The surface this binder covers on a SnoaL-like protein from Ilumatobacter fluminis consists of two helical stretches and the strands beside them. It mixes exposed hydrophobic side chains, small residues and polar groups. What is described here as an effect on binding is a prediction: structures and outcomes alike are computed, not measured.

The target: MGDDTTTIDAAELDARCARFFQYSAAHAWDALANLCSPDTVFAQNGHDTDLAGLLAMVDGLTSSGIEYSYSNVRRVVAPEARTVVEQHHVILRRGDGVEATPDACIVMQFDEDGAITRVEEYLDTAALAPLFA

The starting binder, an 85-residue minibinder: GLDLELMKESPKKGGGHVFLQLLMLYQFGDEEQREAMKKELRENKKALTEEKAKKVYENAIKYTKAANSPYAEDIIKLLDEVFGS

The two are predicted to dock like this:
């Protein structure tokens, strides 16, 4: 079997996951893309898309006057599987003060060089309804 | 509701706004709510210049395709029905 010299330090995987969401909240999309492989899959509730699809969703939020950030962050790192699981609340706030805080669980996968290859989000979309009523 | 003033001021941003409203409506709404949104969008189209209406439509289509959601086909069909393209 191959050697395990490709095992990336758990602290580095943790840090890369944290940077991904920091860049997302800051709309630092070039920096976010540099964390990702060219073929990264972004999934939400079982539906796969790519970086362009993620950006389209963010542009929709921005165009609708909705800002977002993350809170209550917890992570579990499985370095031998090159996987990070992050749980957080997404805080979404519309300019008129309407707010939604859906729970999310994200499974993030990395290649042997530490580039993100998959960001799989499970989000309580029913919690978003007040923003679009 | 739809933001008509946004569509007038920035048809590109208006297209993104329309895309998101339709996406959320297919996720959370029923047929009656979708028909009401279609009617509102038709009325908003009438309040836009032909050029701005075309830009709103084109950008809403662009965002819908880029997002590749499970509702993309339904959203495109609704947009085509309203804008006549």
């Amino acid at each position: 079997m191959g050697d395990d010299t490709t095992t990336i330090d758990a602290a580095e995987l943790d840090a890369r996951c944290a940077r991904f969401f920091q860049y997302s909240a800051a709309h630092a999309w070039d920096a976010l893309a540099n964390l990702c492989s060219p073929d990264t899959v972004f999934a939400q509730n079982g539906h796969d898309t790519d970086l362009a699809g993620l950006l389209a969703m963010v542009d929709g939020l921005t165009s609708s006057g909705i800002e977002y950030s993350y809170s209550n962050v917890r992570r579990v790192v499985a370095p031998e599987a090159r996987t990070v699981v992050e749980q957080h609340h997404v805080i979404l706030r519309r300019g008129d003060g309407v707010e939604a805080t859906p729970d999310a669980c994200i499974v993030m996968q990395f290649d042997e060089d530490g580039a993100i290859t998959r960001v799989e989000e499970y989000l309580d979309t029913a919690a978003l309804a007040p923003l679009f009523a | 509701g739809l933001d008509l003033e946004l569509m007038k001021e920035s048809p590109k941003k208006g297209g993104g706004h329309v895309f998101l409203q339709l996406l959320m409506l297919y996720q959370f709404g029923d047929e009656e709510q979708r028909e009401a949104m279609k009617k509102e969008l038709r009325e908003n189209k009438k309040a836009l210049t032909e050029e701005k209406a075309k830009k709103v439509y084109e950008n809403a289509i662009k965002y819908t395709k880029a997002a590749n959601s499970p509702y993309a086909e339904d959203i495109i069909k609704l947009l085509d029905e309203v804008f006549g393209s």

The binder's helix 2 lies across target M57, G60, L61 and F132, reaching target S64 at one end and T125 at the other. Its helix 4 and the following loop run past target D59, A56, G53, T49 and H47. Each trial mutates the best binder so far, called the parent.

Q: Is the A67Q variant predicted to improve on the parent?

A: No, it is a step backward. In helix 4, the glutamine keeps the alanine's backbone hydrogen bond to target T49 and reaches target M57. Meanwhile, binder F19 loses M57, and binder A66 loses its backbone hydrogen bond with target G53. The glutamine may add too little to pay for the rearrangement.

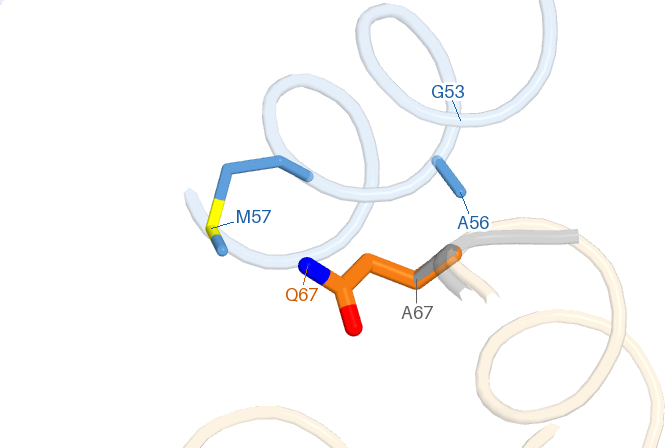
A67Q near target G53, A56 and M57, with the old side chain gray, the new one orange and target residues blue. Each close-up shows one of several predicted models, with close polar atoms joined by dashes; the text counts only contacts that most of the models share.

Q: Do L6M, L20F and A67V together reduce the predicted hold on the target?

A: Yes, greatly, and the binder can no longer be placed reliably. In the parent, L6 in helix 1 only grazes target S63, L20 in helix 2 rests against target G60, L61 and F132, and A67 bonds to target T49. All three replacements are hydrophobic but differ in shape, and this trial cannot separate their effects.

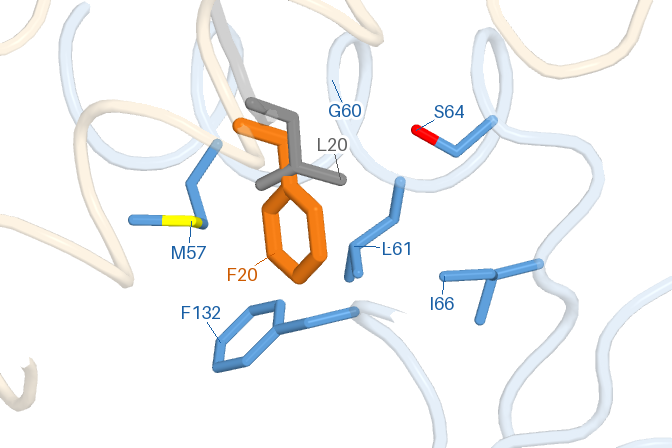
L20F with target M57, G60, L61, S64, I66 and F132.

Q: With L20F, Q21N and F28M, would you call the modelled binder stronger or weaker?

A: Much weaker, with no dependable binding position. All three lie in helix 2. Binder Q21 only brushes target S64 and F132, but L20 is central, and F28 covers target T125, A126, L128 and A129. Two hydrophobic contact sites change at once, so sharing L20F with the previous trial does not establish it as the cause.

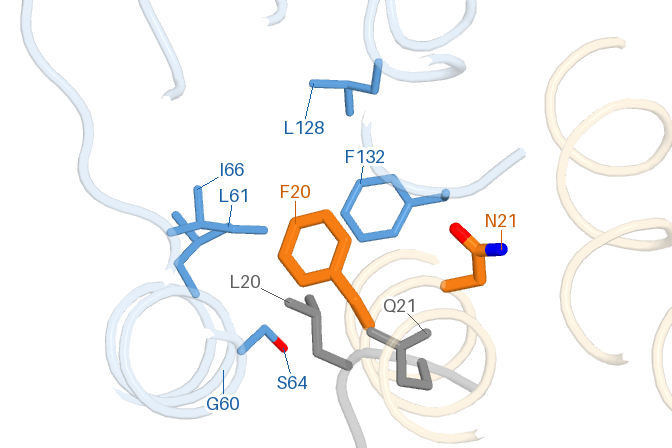
L20F and Q21N with target G60, L61, S64, I66, L128 and F132.

Q: Is F28G positive, negative or null for predicted affinity?

A: Strongly negative, most likely, and the model cannot settle on a complex. Glycine removes the ring that covers the target helix from T125 to A129, and it also tends to destabilize helices. Either effect could explain why this single mutation costs so much.

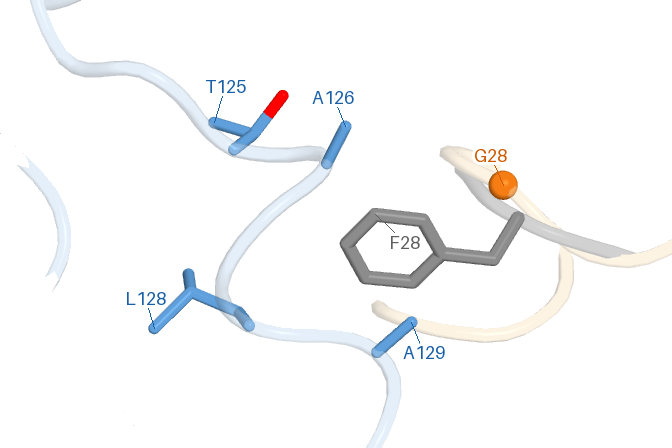
F28G laid onto the parent's pose, with target T125, A126, L128 and A129.

Q: Would you expect A67Y to loosen the binder's hold?

A: No, the predicted hold tightens greatly, and this variant becomes the parent. The tyrosine keeps the backbone hydrogen bond to target T49, adds another to target H47, hydrogen bonds to target Q44, and lies against H47, G53 and M57 of the target. A broad ring with a polar tip seems well suited to this meeting of helix and strand.

Binder F19 and L23 give up their packing against target M57, and binder A66 loses its bond with target G53. Similar losses accompany A67Q, which suggests that the difference lies in what the new side chain supplies.

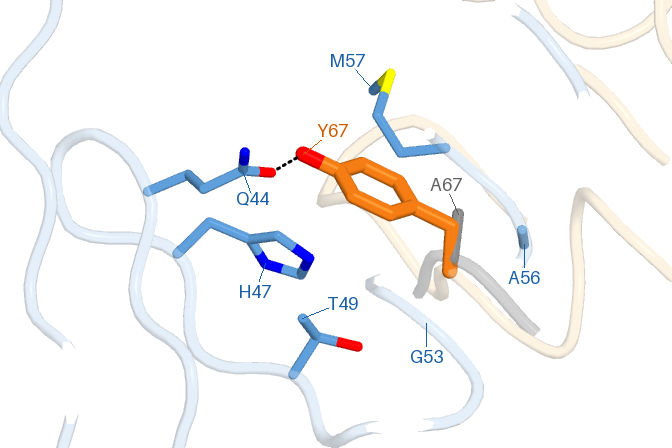
A67Y with target Q44, H47, T49, G53, A56 and M57.

Q: Does K13T come out ahead of the parent in the prediction?

A: No, they are roughly equal, and the parent stays. In helix 2, lysine and threonine both rest against target S63, so this contact appears to need neither length nor positive charge.

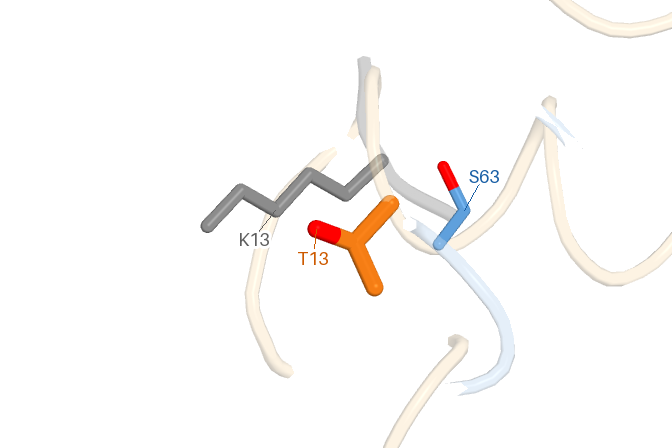
K13T beside target S63.

Q: Do L6Y, G16L and F28H weaken the modelled grip?

A: Yes, severely, leaving no trustworthy placement. Binder L6 skims target S63, G16 in helix 2 skims target G60 and S63, and F28 now rests on target T125. Leucine may crowd the close approach at position 16, and histidine brings polarity to position 28, but neither is tested alone.

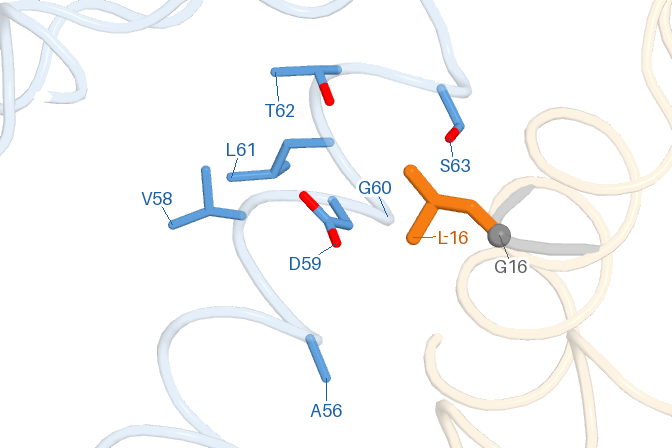
G16L laid onto the parent's pose, with target A56 and V58 through S63.

Q: Does A66E give a stronger or a weaker predicted binder?

A: A much weaker one. The helix 4 alanine lightly touches target T49, D50, A52, G53 and A56, and the glutamate keeps only faint contact with the last three. Elsewhere, binder H17 switches to a backbone hydrogen bond with target S64, and binder Q21 settles against target F132. These shifts hardly explain so large a loss. Possibly a negative charge is unwelcome beside small nonpolar residues and the acidic D50.

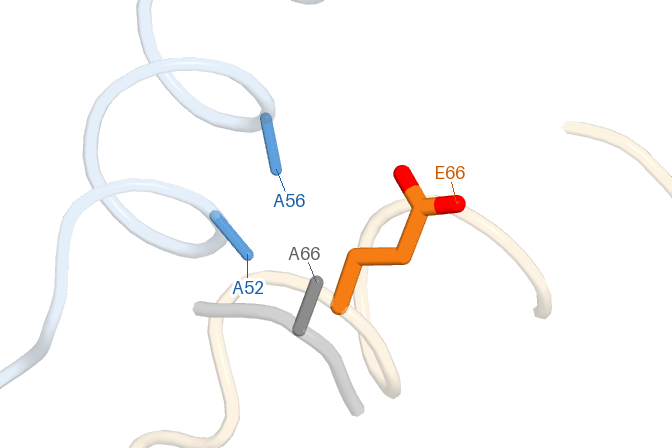
A66E with target A52 and A56.

Q: How would you rate P70V for computed affinity: positive, negative or null?

A: Negative, most likely. The proline, in the loop after helix 4, leans on target H47, whereas valine makes no lasting target contact. New contacts from binder H17 to target S63, and from binder A66 to target T49 and A52, do not compensate. Proline's rigidity may also help shape the loop.

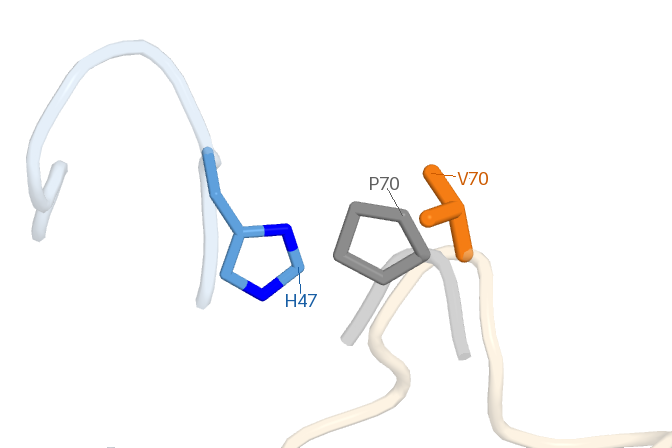
P70V beside target H47.

Q: Should L6T, A66V and Y67R together loosen the hold?

A: No, the predicted hold is about unchanged, and the parent stays. Binder position 6 still just grazes target S63. Arginine at 67 loses tyrosine's links to target Q44 and H47, but keeps target T49, G53 and M57 and hydrogen bonds to the G53 backbone. Valine at 66 sits more firmly against target A52 and A56, and binder H17 gains target S63. Gains may offset losses, so arginine alone is not shown to equal tyrosine.

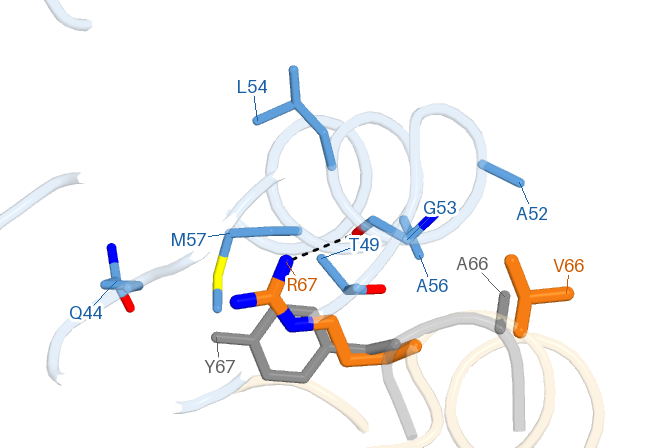
Y67R and A66V with target Q44, T49, A52, G53, L54, A56 and M57.

Q: Is the variant with F19H, A66G and P70G predicted to beat the parent?

A: No, it is a large step backward, without a reliable complex. Binder F19 in helix 2 lightly touches target A56, M57 and G60, A66 skims the region around target A52, and P70 meets target H47. Two glycines could make helix 4 and its loop too flexible, though the polar histidine may contribute as well.

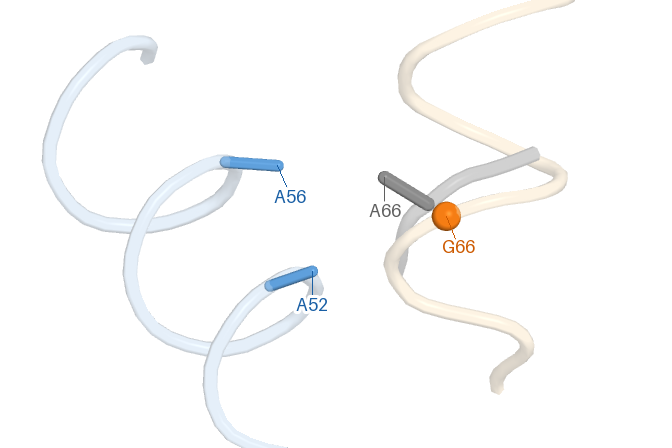
A66G with target A52 and A56.

Q: Do L6R, L23F and Y67E reduce the computed hold?

A: Yes, sharply, and the binder's position becomes uncertain. Binder L6 and L23 have only glancing contacts, with target S63 and M57 respectively, while Y67 ties the target's strand residues to its helix. Trading that ring for a charged glutamate is a plausible cause, although the other mutations cannot be excluded.

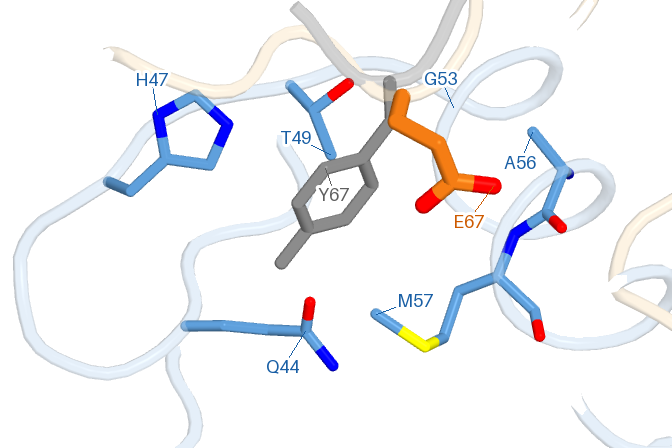
Y67E laid onto the parent's pose, with target Q44, H47, T49, G53, A56 and M57.

Q: With F19I, Q21Y and A66Y, is the predicted binder stronger or weaker?

A: Far weaker, and no convincing arrangement emerges. All three original residues touch the target lightly: F19 near M57, Q21 at F132, and A66 near A52 and A56. Light contact need not mean spare room, and either tyrosine might crowd the interface, but the contacts do not identify a cause.

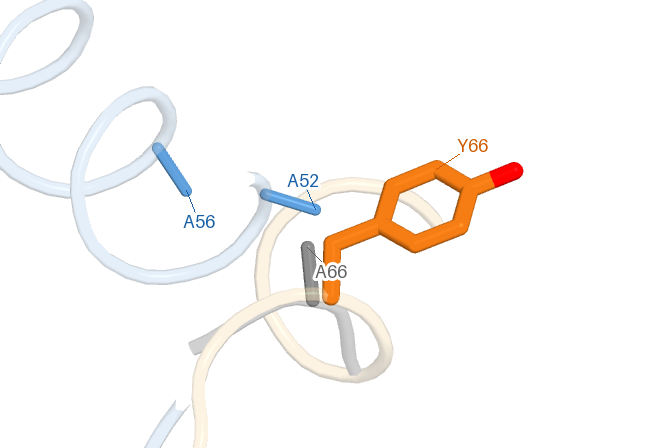
A66Y with target A52 and A56.

Q: Are G16A, L20F and Q21I together positive, negative or null for predicted affinity?

A: Positive, most likely, and this variant becomes the parent. Alanine at 16 now meets target D59 and may steady helix 2. Phenylalanine at 20 keeps leucine's contacts with target M57, G60, L61 and F132 and extends to target S64 and I66. Isoleucine at 21 has no consistent target contact, while binder H17 and L23 settle against target S63 and S64, and M57, respectively.

The ring seems to fill the hydrophobic surface more fully, though no mutation earns the credit alone. L20F also appears in two much poorer variants, with different companions and an earlier parent, so context evidently matters.

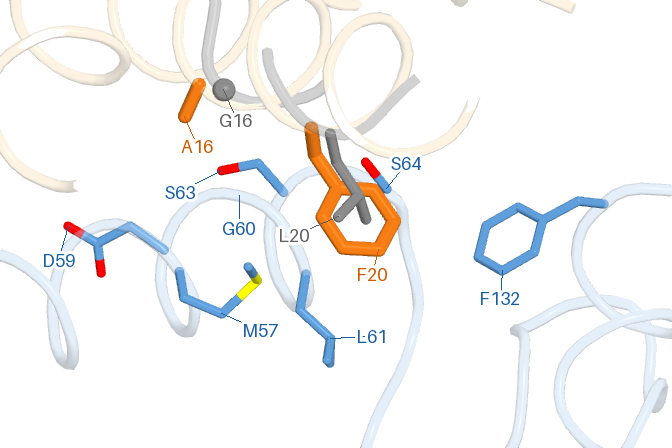
L20F and G16A with target M57, D59, G60, L61, S63, S64 and F132.

Q: Would you expect F28L, Y63K and L78M to loosen the hold?

A: No, they tighten it in the prediction, giving a new parent. Leucine at 28 keeps target T125 and L128 and adds target A129 and F132, so this site can do without a ring. In helix 4, lysine at 63 retains contact with target A56 and D59, replacing tyrosine's hydrogen bond to the acidic D59 with a salt bridge. Position 78 in helix 5 has no steady contact before or after.

Elsewhere, binder G1 and I21 engage target F132, and binder A66 makes a backbone hydrogen bond to target T49. Charge pairing and hydrophobic fit may both help, but their shares are unknown.

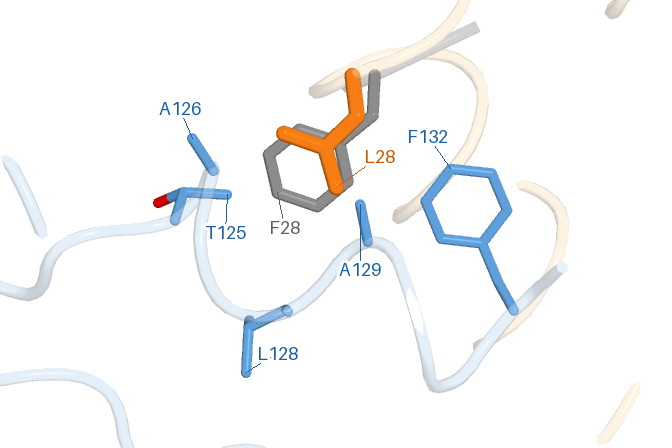
F28L with target T125, A126, L128, A129 and F132.

Q: Are I21M, Y67G and S69G predicted to improve on the parent?

A: No, they are a step backward. Methionine at 21 still rests on target F132, and loop position 69 still just brushes target H47. Glycine at 67, however, gives up tyrosine's hydrogen bonds and packing, leaving faint contact with target T49 and G53. Binder G1 and L28 also lose target F132. The missing tyrosine is the likeliest cause, though it is not isolated.

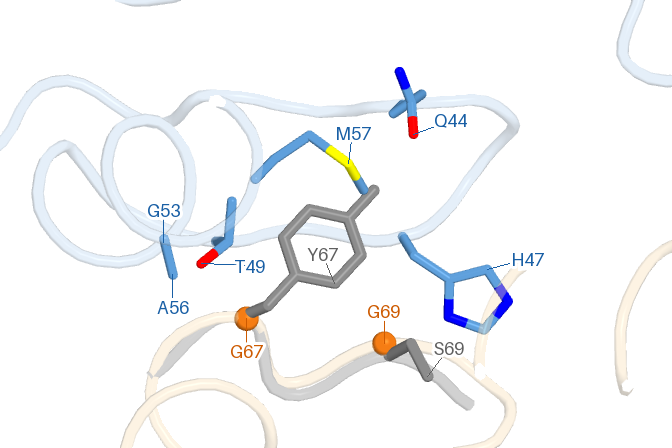
Y67G and S69G with target Q44, H47, T49, G53, A56 and M57.

The best design overall carries A67Y, G16A, L20F, Q21I, F28L, Y63K and L78M. It is predicted to bind far better than the start, with a confidently modelled interface.

Its sequence: GLDLELMKESPKKGGAHVFFILLMLYQLGDEEQREAMKKELRENKKALTEEKAKKVYENAIKKTKAYNSPYAEDIIKMLDEVFGS

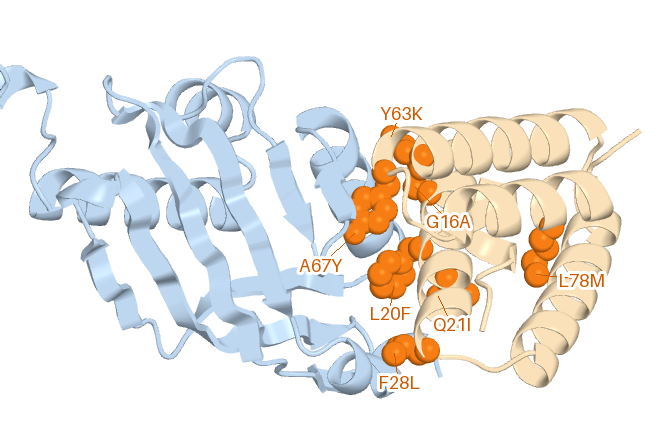
The whole final complex, with the target pale blue, the binder pale orange and side chains that differ from the start as orange spheres.

What does this target want from a binder? Most clearly, the predictions favor tyrosine at binder position 67, spanning target Q44, H47, G53 and M57 while the backbone bonds to target H47 and T49. Proline at 70 supports the same edge.

Along helix 2, they favor a hydrophobic face: F20 over target M57, G60, L61 and I66, L23 against target M57, I21 and M24 against target F132, and L28 along the target helix from T125 to F132. Polar partners border it, with binder H17 bonding to target S64 and binder K63 pairing with target D59. Small nonpolar residues appear to suit positions 16 and 66. The choices at 16, 20, 21, 28 and 63 are supported as parts of combinations.

The predictions argue against glycine at 28, glutamate at 66, glutamine at 67 and valine at 70. With less certainty, they also discourage bulky residues at 16 and 66, and glycine or glutamate at 67.